# Antibody Fv mutations against an HTH cro/C1-type protein

The starting design is an antibody Fv that sits against a largely helical surface of an HTH cro/C1-type domain-containing protein, using both its heavy and light chains.

Target sequence, possibly one domain of the protein: MVKPTRVTNSIRIIREGAGLTQAELAAQIGVTRQTLIAIEQGKYSPSLELAFQIARVFAVGLDDIFQYPADPSAKERS

Starting design: VH: EVQLQQSGAELVKPGASVKLSCTASGFTISKSMIHWVKQRPEQGLEWIGRIFLIIGNTKYDPKFQGKATITADTSSNTAYLQLSSLTSEDTAVYYCARGLSLTYWGQGTTLTVSS VL: DIVLTQSQKFMSTSVGDRVSVTCKASQNIGNRLAWYQQKPGQSPKALIYSASTRQSGVPDRFTGSGSGTDFTLTISNVQSEDLAEYFCQQNSFYTVTFGGGTKLEIK

This is the structural model for those sequences.
């Protein structure tokens, strides 16, 4: 019953650009390294609290890190 | 090996502007977080700001808004700090540093503002 | 702004001693505190990040502790080469701030 998340993220490239290992970021946000790896790979979305904690580590906005892609059908034309 | 090579010492007059450089080797500046830090002997270390080209933004300490402009040139792999309307208070050593935790530091550039 | 206060500006100790450098944050910053060593005429060198995690190549005699608002850098078995100024630094918000520094003199 668990479905893949549609949320995508740029955590890996932002983390590498900031000079952090996976273990270092995981420690700063209070998760295991394996949990962070799963989040980076898009296997599931972090909680809203954790998403804000990740953004705060890098001093960026949520939408710098996380995206919800538009449907291919272009139904978000407005 | 990761290195940050900063431009040489500058002696400038009050009211002028100066542009300090920080050239990266062993990594790509367009994929890195680069900070600028000011140091005066009696005031310690003061964070000026940082550039993070991956997300296309620059952040400054409010004390340096309007004083400092941080830019980068990806073709030369170089970050810049421009300081405007120089006064004696701008006399300091200026460092660039890489990473969220400022792990790698340049050697520093001495700026002297004197009439 | 988050203010980091290093209440002792100057400390004197002897080789072999244990010394503690303190840093107090004006508000809770969790564990998002780093320590730097700056020897005379040199750039700062990173020692500790995340309050207690030692940077690679830093001797075991340097330990960081604390969380929230009160942080300590402890240098055990002080060596003559530990003559330096020590700074704390926080990055838990959009800006980075540094403590005022503590100069360690070795007798």
């Amino acid at each position: 019953m668990v479905k893949p998340t549609r949320v995508t993220n740029s955590i890996r490239i932002i983390r590498e650009g900031a000079g952090l290992t996976q273990a270092e970021l995981a420690a700063q946000i209070g998760v295991t390294r394996q949990t962070l790896i799963a989040i980076e790979q898009g296997k599931y979305s972090p909680s809203l609290e954790l998403a804000f904690q990740i953004a705060r580590v890098f001093a960026v906005g949520l939408d710098d890190i996380f995206q919800y892609p538009a449907d291919p059908s272009a139904k978000e034309r407005s | 090996e990761v290195q940050l090579q900063q431009s040489g010492a500058e002696l400038v007059k009050p009211g002028a502007s100066v542009k300090l450089s920080c050239t990266a080797s062993g990594f790509t500046i367009s994929k890195s977080m680069i900070h600028w830090v000011k140091q005066r002997p009696e005031q310690g270390l003061e964070w000026i700001g940082r550039i993070f080209l991956i997300i296309g933004n620059t952040k400054y300490d409010p004390k340096f808004q309007g004083k400092a402009t941080i830019t980068a040139d990806t073709s030369s792999n170089t970050a810049y700090l421009q300081l405007s309307s120089l006064t004696s208070e701008d006399t300091a050593v200026y460092y660039c540093a890489r990473g969220l935790s400022l792990t790698y530091w340049g050697q520093g550039t001495t700026l002297t503002v004197s009439s | 702004d988050i203010v980091l206060t290093q209440s002792q500006k100057f400390m004197s100790t002897s080789v072999g001693d244990r010394v503690s450098v303190t840093c107090k944050a004006s508000q809770n910053i969790g564990n998002r505190l780093a320590w730097y060593q700056q020897k005379p005429g040199q750039s700062p060198k990173a020692l500790i990040y995340s309050a207690s995690t030692r940077q690679s190549g830093v001797p075991d005699r340097f330990t960081g502790s604390g969380s929230g608002t009160d942080f300590t850098l402890t240098i055990s078995n002080v060596q003559s080469e530990d003559l330096a100024e020590y700074f704390c630094q926080q990055n838990s918000f959009y800006t980075v701030t540094f403590g005022g520094g503590t100069k360690l003199e070795i007798k």

The structures and binding effects here, however plausible, are computed rather than measured. Numbering is sequential along each chain, and binder residues are marked heavy or light.

Heavy M33 and heavy L100 form backbone-to-backbone hydrogen bonds with target G17 and A18, respectively, and the leucine side chain nestles against target A18, L20 and V57. In CDR-H2, heavy F52, I54 and I55 cover a mostly nonpolar patch around target I13, I14 and V60, while heavy R50 hydrogen-bonds to the backbone of target A59. The light chain reaches target E24, Q28, R56 and A59.

Each variant is compared with the reference, the most favorable design up to that point.

## 1. Heavy S101N

Benchmarked against the starting design, the heavy S101N variant ranks higher for predicted binding. The CDR-H3 serine has no stable contact, whereas the longer asparagine just reaches target L20. Light Y94 also gains contact with target V60, so the benefit may come from a small adjustment in fit. This variant becomes the reference.

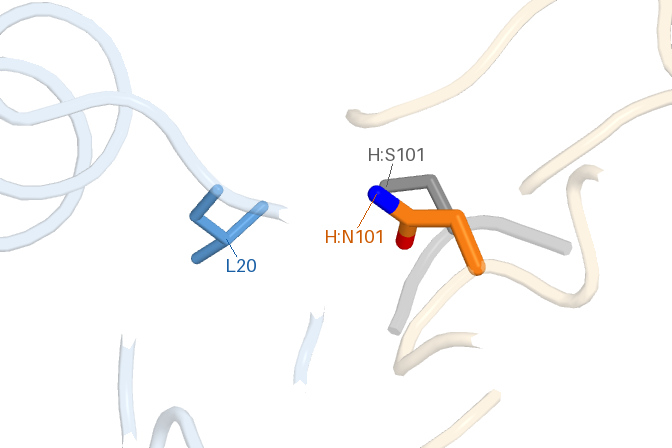
Heavy S101N near target L20, with the old side chain in gray, the new one in orange and the target in blue. Only one of the repeated predictions is pictured each time, with dashes for its possible hydrogen bonds; only those that persist from model to model count as bonds in the text.

## 2. Heavy F52I and L100W

The heavy F52I and L100W variant is predicted to leave the binder far less able to bind the target. In the reference, heavy F52 lies against target I14 and G17, and heavy L100 against target A18, L20 and V57. The variant cannot be placed reliably. Losing a flat ring or crowding the leucine site could each be responsible, and neither mutation is kept.

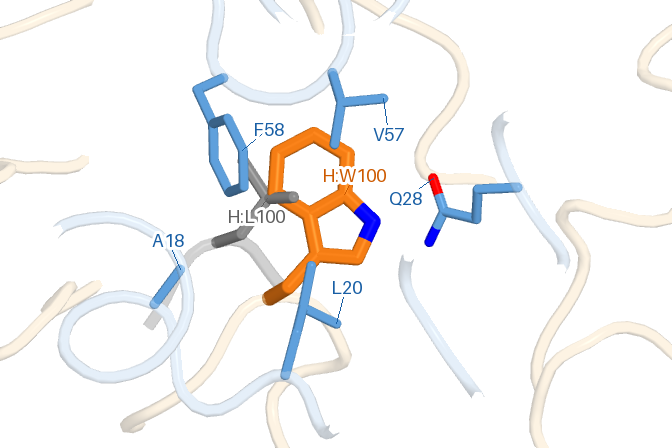
Heavy L100W with target A18, L20, Q28, V57 and F58.

## 3. Heavy I55P and L100P, light Y49G

If heavy I55P, heavy L100P and light Y49G are made, the binder is expected to bind far worse. No dependable pose emerges. The mutations remove the isoleucine touching target I14, V60 and D64, the CDR-H3 leucine, and the tyrosine hydrogen-bonded to target E24. Proline lacks a backbone NH and restricts loop shape, which might disrupt the pairing with target A18. The reference stands.

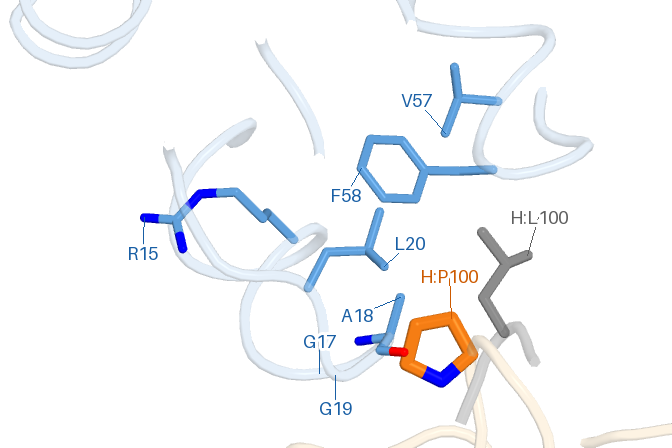
Heavy L100P, laid onto the earlier design's pose, with target R15, G17, A18, G19, L20, V57 and F58.

## 4. Heavy I55H and light F93W

Against the reference, the variant with heavy I55H and light F93W ranks far lower for predicted binding. Its position on the target is uncertain. Histidine brings a polar ring to a site beside target I14 and V60, and tryptophan enlarges the ring that rests on target R56. Either might fit poorly, and both are dropped.

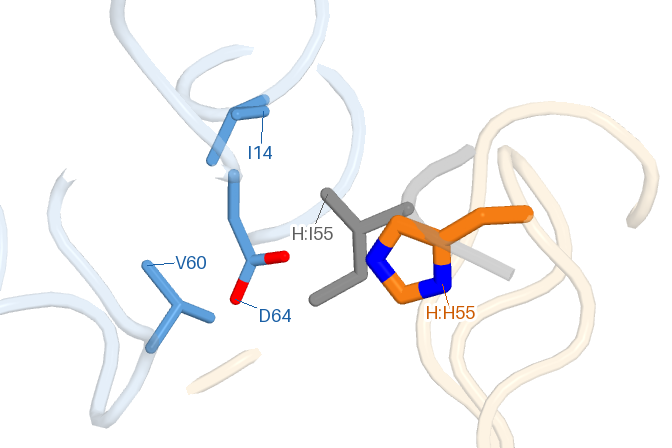
Heavy I55H, laid onto the earlier design's pose, with target I14, V60 and D64.

## 5. Heavy L100T, light Y49E and Y94F

Together, heavy L100T, light Y49E and light Y94F are predicted to make the binder much less able to bind. The complex has no trustworthy arrangement. Threonine offers less nonpolar surface than leucine, glutamate could repel target E24, and phenylalanine removes a hydroxyl from the ring beside target A59 and V60. These effects cannot be separated, and the reference is unchanged.

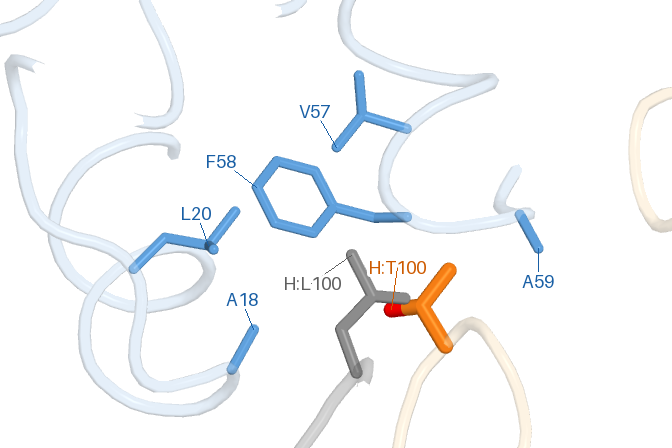
Heavy L100T with target A18, L20, V57, F58 and A59.

## 6. Heavy T58I

With heavy T58I, the binder is expected to bind better. Neither threonine nor isoleucine makes a lasting contact from this CDR-H2 position, so the contacts do not explain the gain. The mutation joins heavy S101N in the reference.

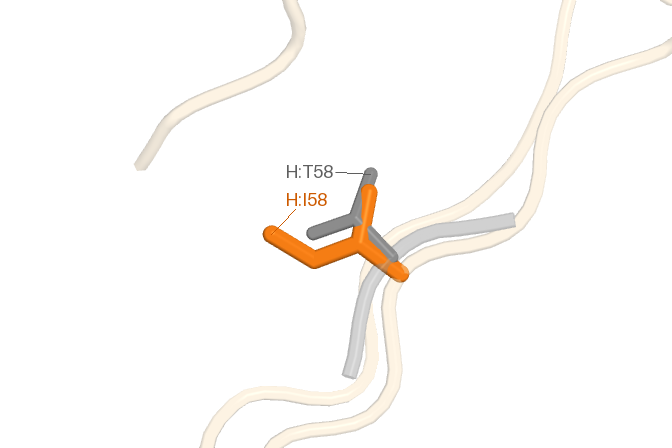
Heavy T58I, with no target residue close enough to be drawn.

## 7. Heavy R50G and N57Q, light S50P

The variant with heavy R50G, heavy N57Q and light S50P ranks far below the reference for predicted binding. It yields no reliable pose. In the reference, heavy R50 hydrogen-bonds to the backbone of target F58 and A59, while heavy N57 only grazes target V60 and D64, and light S50 target Q28. Losing the arginine is a plausible cause, although the added proline could also distort CDR-L2. None is kept.

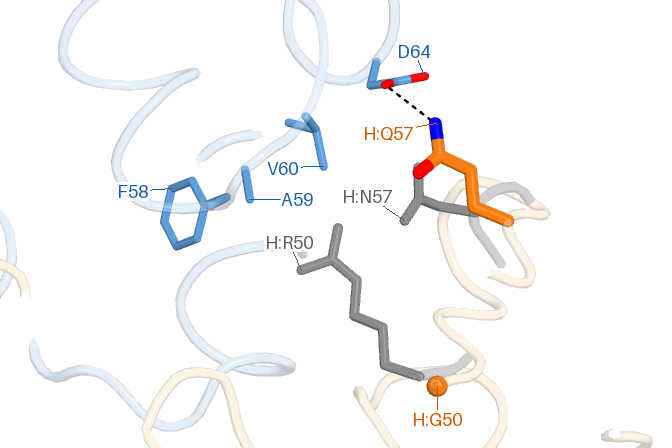
Heavy N57Q and R50G with target F58, A59, V60 and D64.

## 8. Heavy L100S and light R32A

Heavy L100S with light R32A is predicted to leave the binder far less able to bind. The serine hydrogen-bonds to the backbone of target V57 and still touches target F58, but gives up leucine's backbone bond with target A18 and its packing against target A18, L20 and V57.

The alanine removes a positive charge near target R56 and makes no stable contact itself. Hydrogen bonds from heavy R50 to target F58 and from light Y49 to target E24 also disappear. Any relief of repulsion seems too small to offset these losses, and the reference stays.

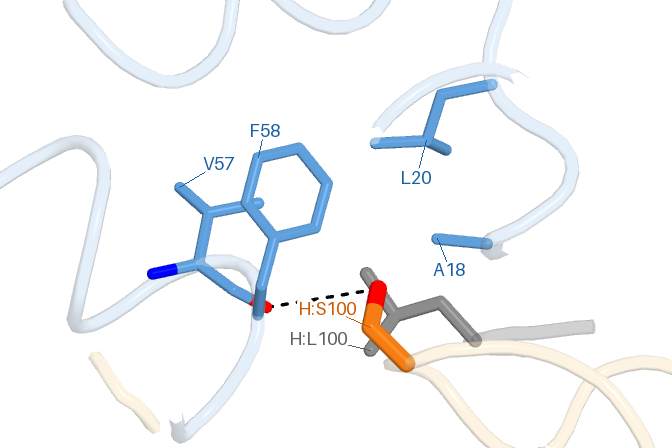
Heavy L100S with target A18, L20, V57 and F58.

## 9. Light S92Y and F93T

If light S92Y and F93T are made, the binder is expected to bind better. In the reference, light F93 leans on target R56 and light S92 has no persistent contact. The roles now swap: threonine lets go, while tyrosine both lies against the arginine and hydrogen-bonds to it. An aromatic ring with a polar tip suits arginine's long, charged side chain.

Light R32 also gains packing against target V57 and a hydrogen bond to its backbone. The pair enters the reference, with the credit shared.

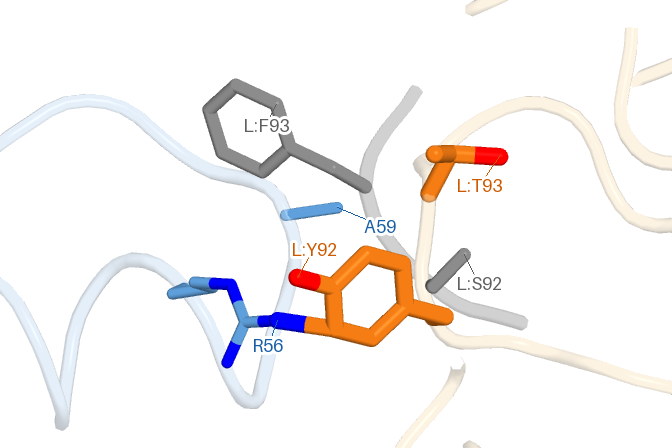
Light S92Y and F93T with target R56 and A59.

## 10. Heavy I29V and I54V, light Y94L

The variant with heavy I29V, heavy I54V and light Y94L ranks above the reference for predicted binding. Heavy position 29 has no stable contact before or after, and heavy V54 preserves the packing against target I13. Light L94 settles against target A59, which the tyrosine only brushes in the reference, and light N31 gains a hydrogen bond to target Q28. A closer light-chain fit may explain the gain, though no mutation is isolated. All three carry forward.

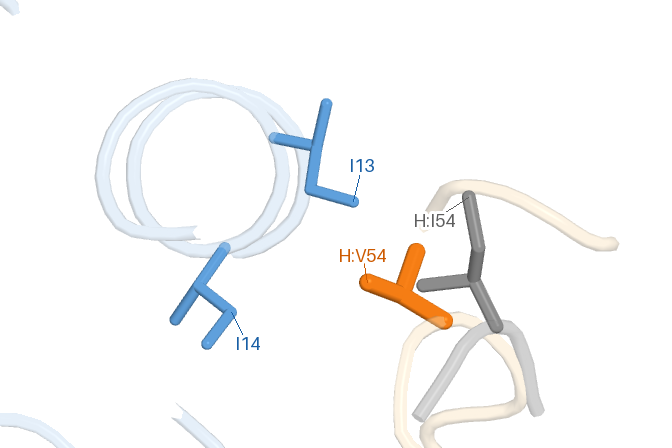
Heavy I54V with target I13 and I14.

## 11. Light Y49S

Light Y49S is predicted to leave the binder about as able to bind as before. The framework tyrosine touches and hydrogen-bonds to target E24, and the short serine does neither. That interaction apparently contributes little, perhaps because water serves the glutamate equally well. The reference keeps tyrosine.

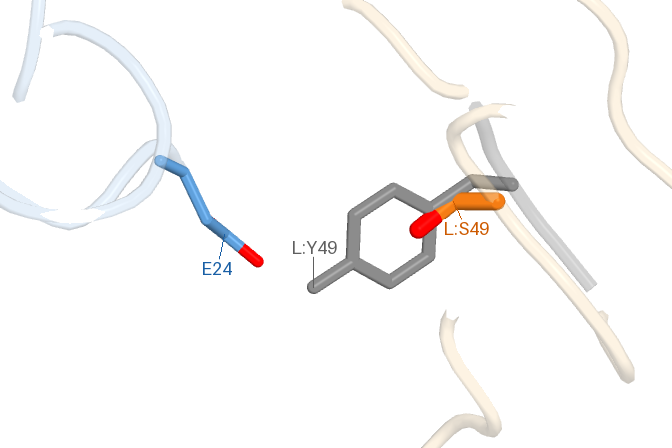
Light Y49S with target E24.

## 12. Heavy L100K

If heavy L100K is made, the binder is expected to bind far worse. Lysine retains the backbone bond with target A18 and the packing against target A18, L20 and V57. It adds a hydrogen bond to the backbone of target V57 but loses target F58.

Light R32 trades its hold on target V57 for a bond to the backbone of target Q28, and light N31 loses its bond to that glutamine. A charge in this nonpolar site is probably costly and may unsettle CDR-L1. Leucine stays.

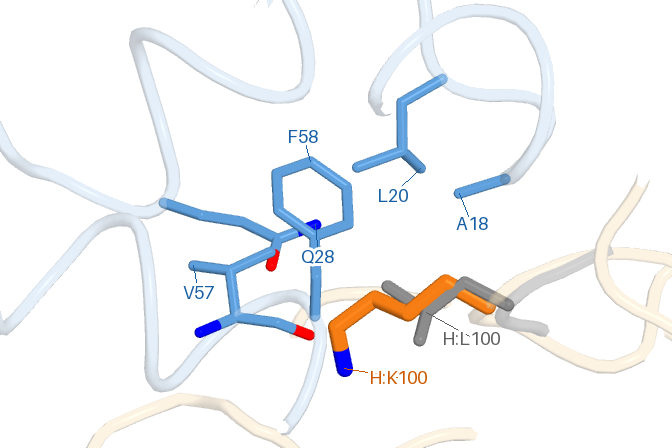
Heavy L100K with target A18, L20, Q28, V57 and F58.

## 13. Heavy T28S and S32A

The heavy T28S and S32A variant ranks about level with the reference for predicted binding. In CDR-H1, heavy position 28 has no stable contact with either side chain, and heavy position 32 only skims target G17 in both designs. These small changes seem too peripheral to matter and are not adopted.

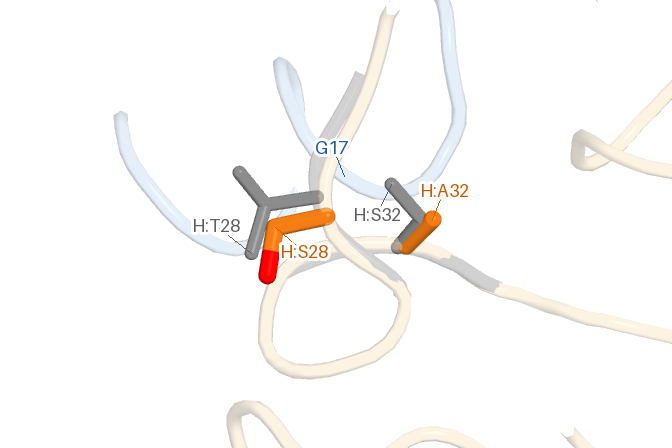
Heavy S32A and T28S with target G17.

## 14. Heavy R50T and R98H

Heavy R50T with R98H is predicted to leave the binder much less able to bind. Threonine loses the arginine's hydrogen bonds to the backbone of target F58 and A59. Heavy H98 keeps faint contact with target G17 and G19 but no longer reaches target E16.

Heavy L100 also loses its packing against target A18 and F58, and light N31 its bond to target Q28. Heavy R50 may help seat the whole interface, but heavy R98H could share the blame. Both arginines are retained.

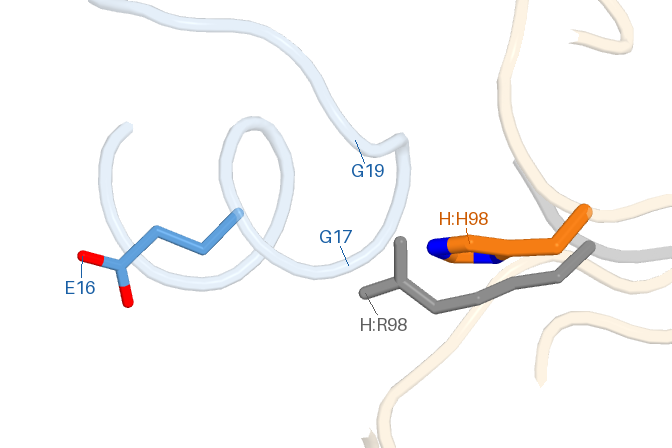
Heavy R98H with target E16, G17 and G19.

## 15. Heavy L100Y

With heavy L100Y, the binder is expected to bind far worse. Tyrosine preserves the backbone bond with target A18 and contact with target A18, L20 and V57, but leaves target F58 and extends to touch and hydrogen-bond with target Q28.

Light R32 also bonds to that glutamine and releases target V57, while light N31 loses its own bond to target Q28. As with lysine, a longer, polar-tipped side chain appears to fit poorly and disturb CDR-L1. The reference is unchanged.

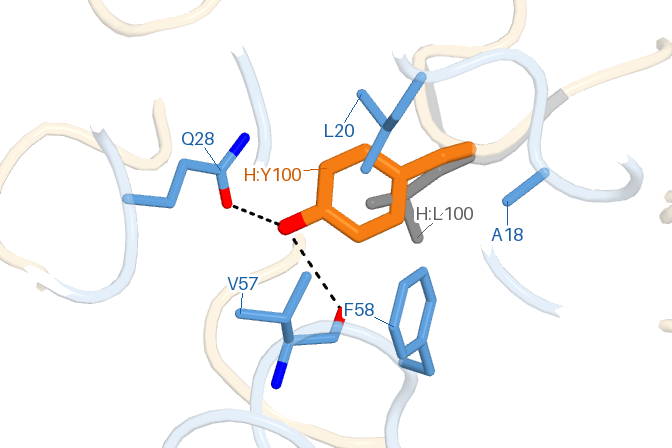
Heavy L100Y with target A18, L20, Q28, V57 and F58.

## The resulting design

The best design overall is variant 10, which carries heavy I29V, I54V, T58I and S101N with light S92Y, F93T and Y94L. Its predicted binding is far better than the starting design's, and its interface is modelled with confidence.

Final sequence: VH: EVQLQQSGAELVKPGASVKLSCTASGFTVSKSMIHWVKQRPEQGLEWIGRIFLVIGNIKYDPKFQGKATITADTSSNTAYLQLSSLTSEDTAVYYCARGLNLTYWGQGTTLTVSS VL: DIVLTQSQKFMSTSVGDRVSVTCKASQNIGNRLAWYQQKPGQSPKALIYSASTRQSGVPDRFTGSGSGTDFTLTISNVQSEDLAEYFCQQNYTLTVTFGGGTKLEIK

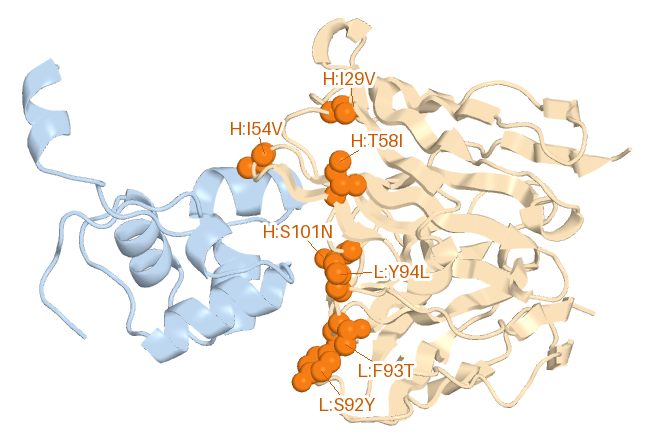
The whole final complex, with the target in pale blue, the binder in pale orange and side chains that differ from the start as orange spheres.

## What this target wants

The predictions favor leucine at heavy position 100, with its backbone paired to target A18 and its side chain against target A18, L20, V57 and F58. Every variant replacing it fares far worse, including lysine and tyrosine on their own. They also favor arginine at heavy position 50, reaching the backbone of target F58 and A59, and nonpolar heavy F52, V54 and I55 over target I13, I14 and V60. Those positions change only in combinations, so their individual roles are less certain.

On the light chain, the favored arrangement puts an aromatic hydrogen-bonding side chain, light Y92, against target R56 and a nonpolar one, light L94, against target A59. Light R32 holds target V57, while the small polar light N31 and S50 bond to target Q28. The contact with target E24 appears dispensable.

Above all, the predictions argue against charge, extra bulk or a short polar side chain at the leucine site, even when the replacement offers a new hydrogen bond.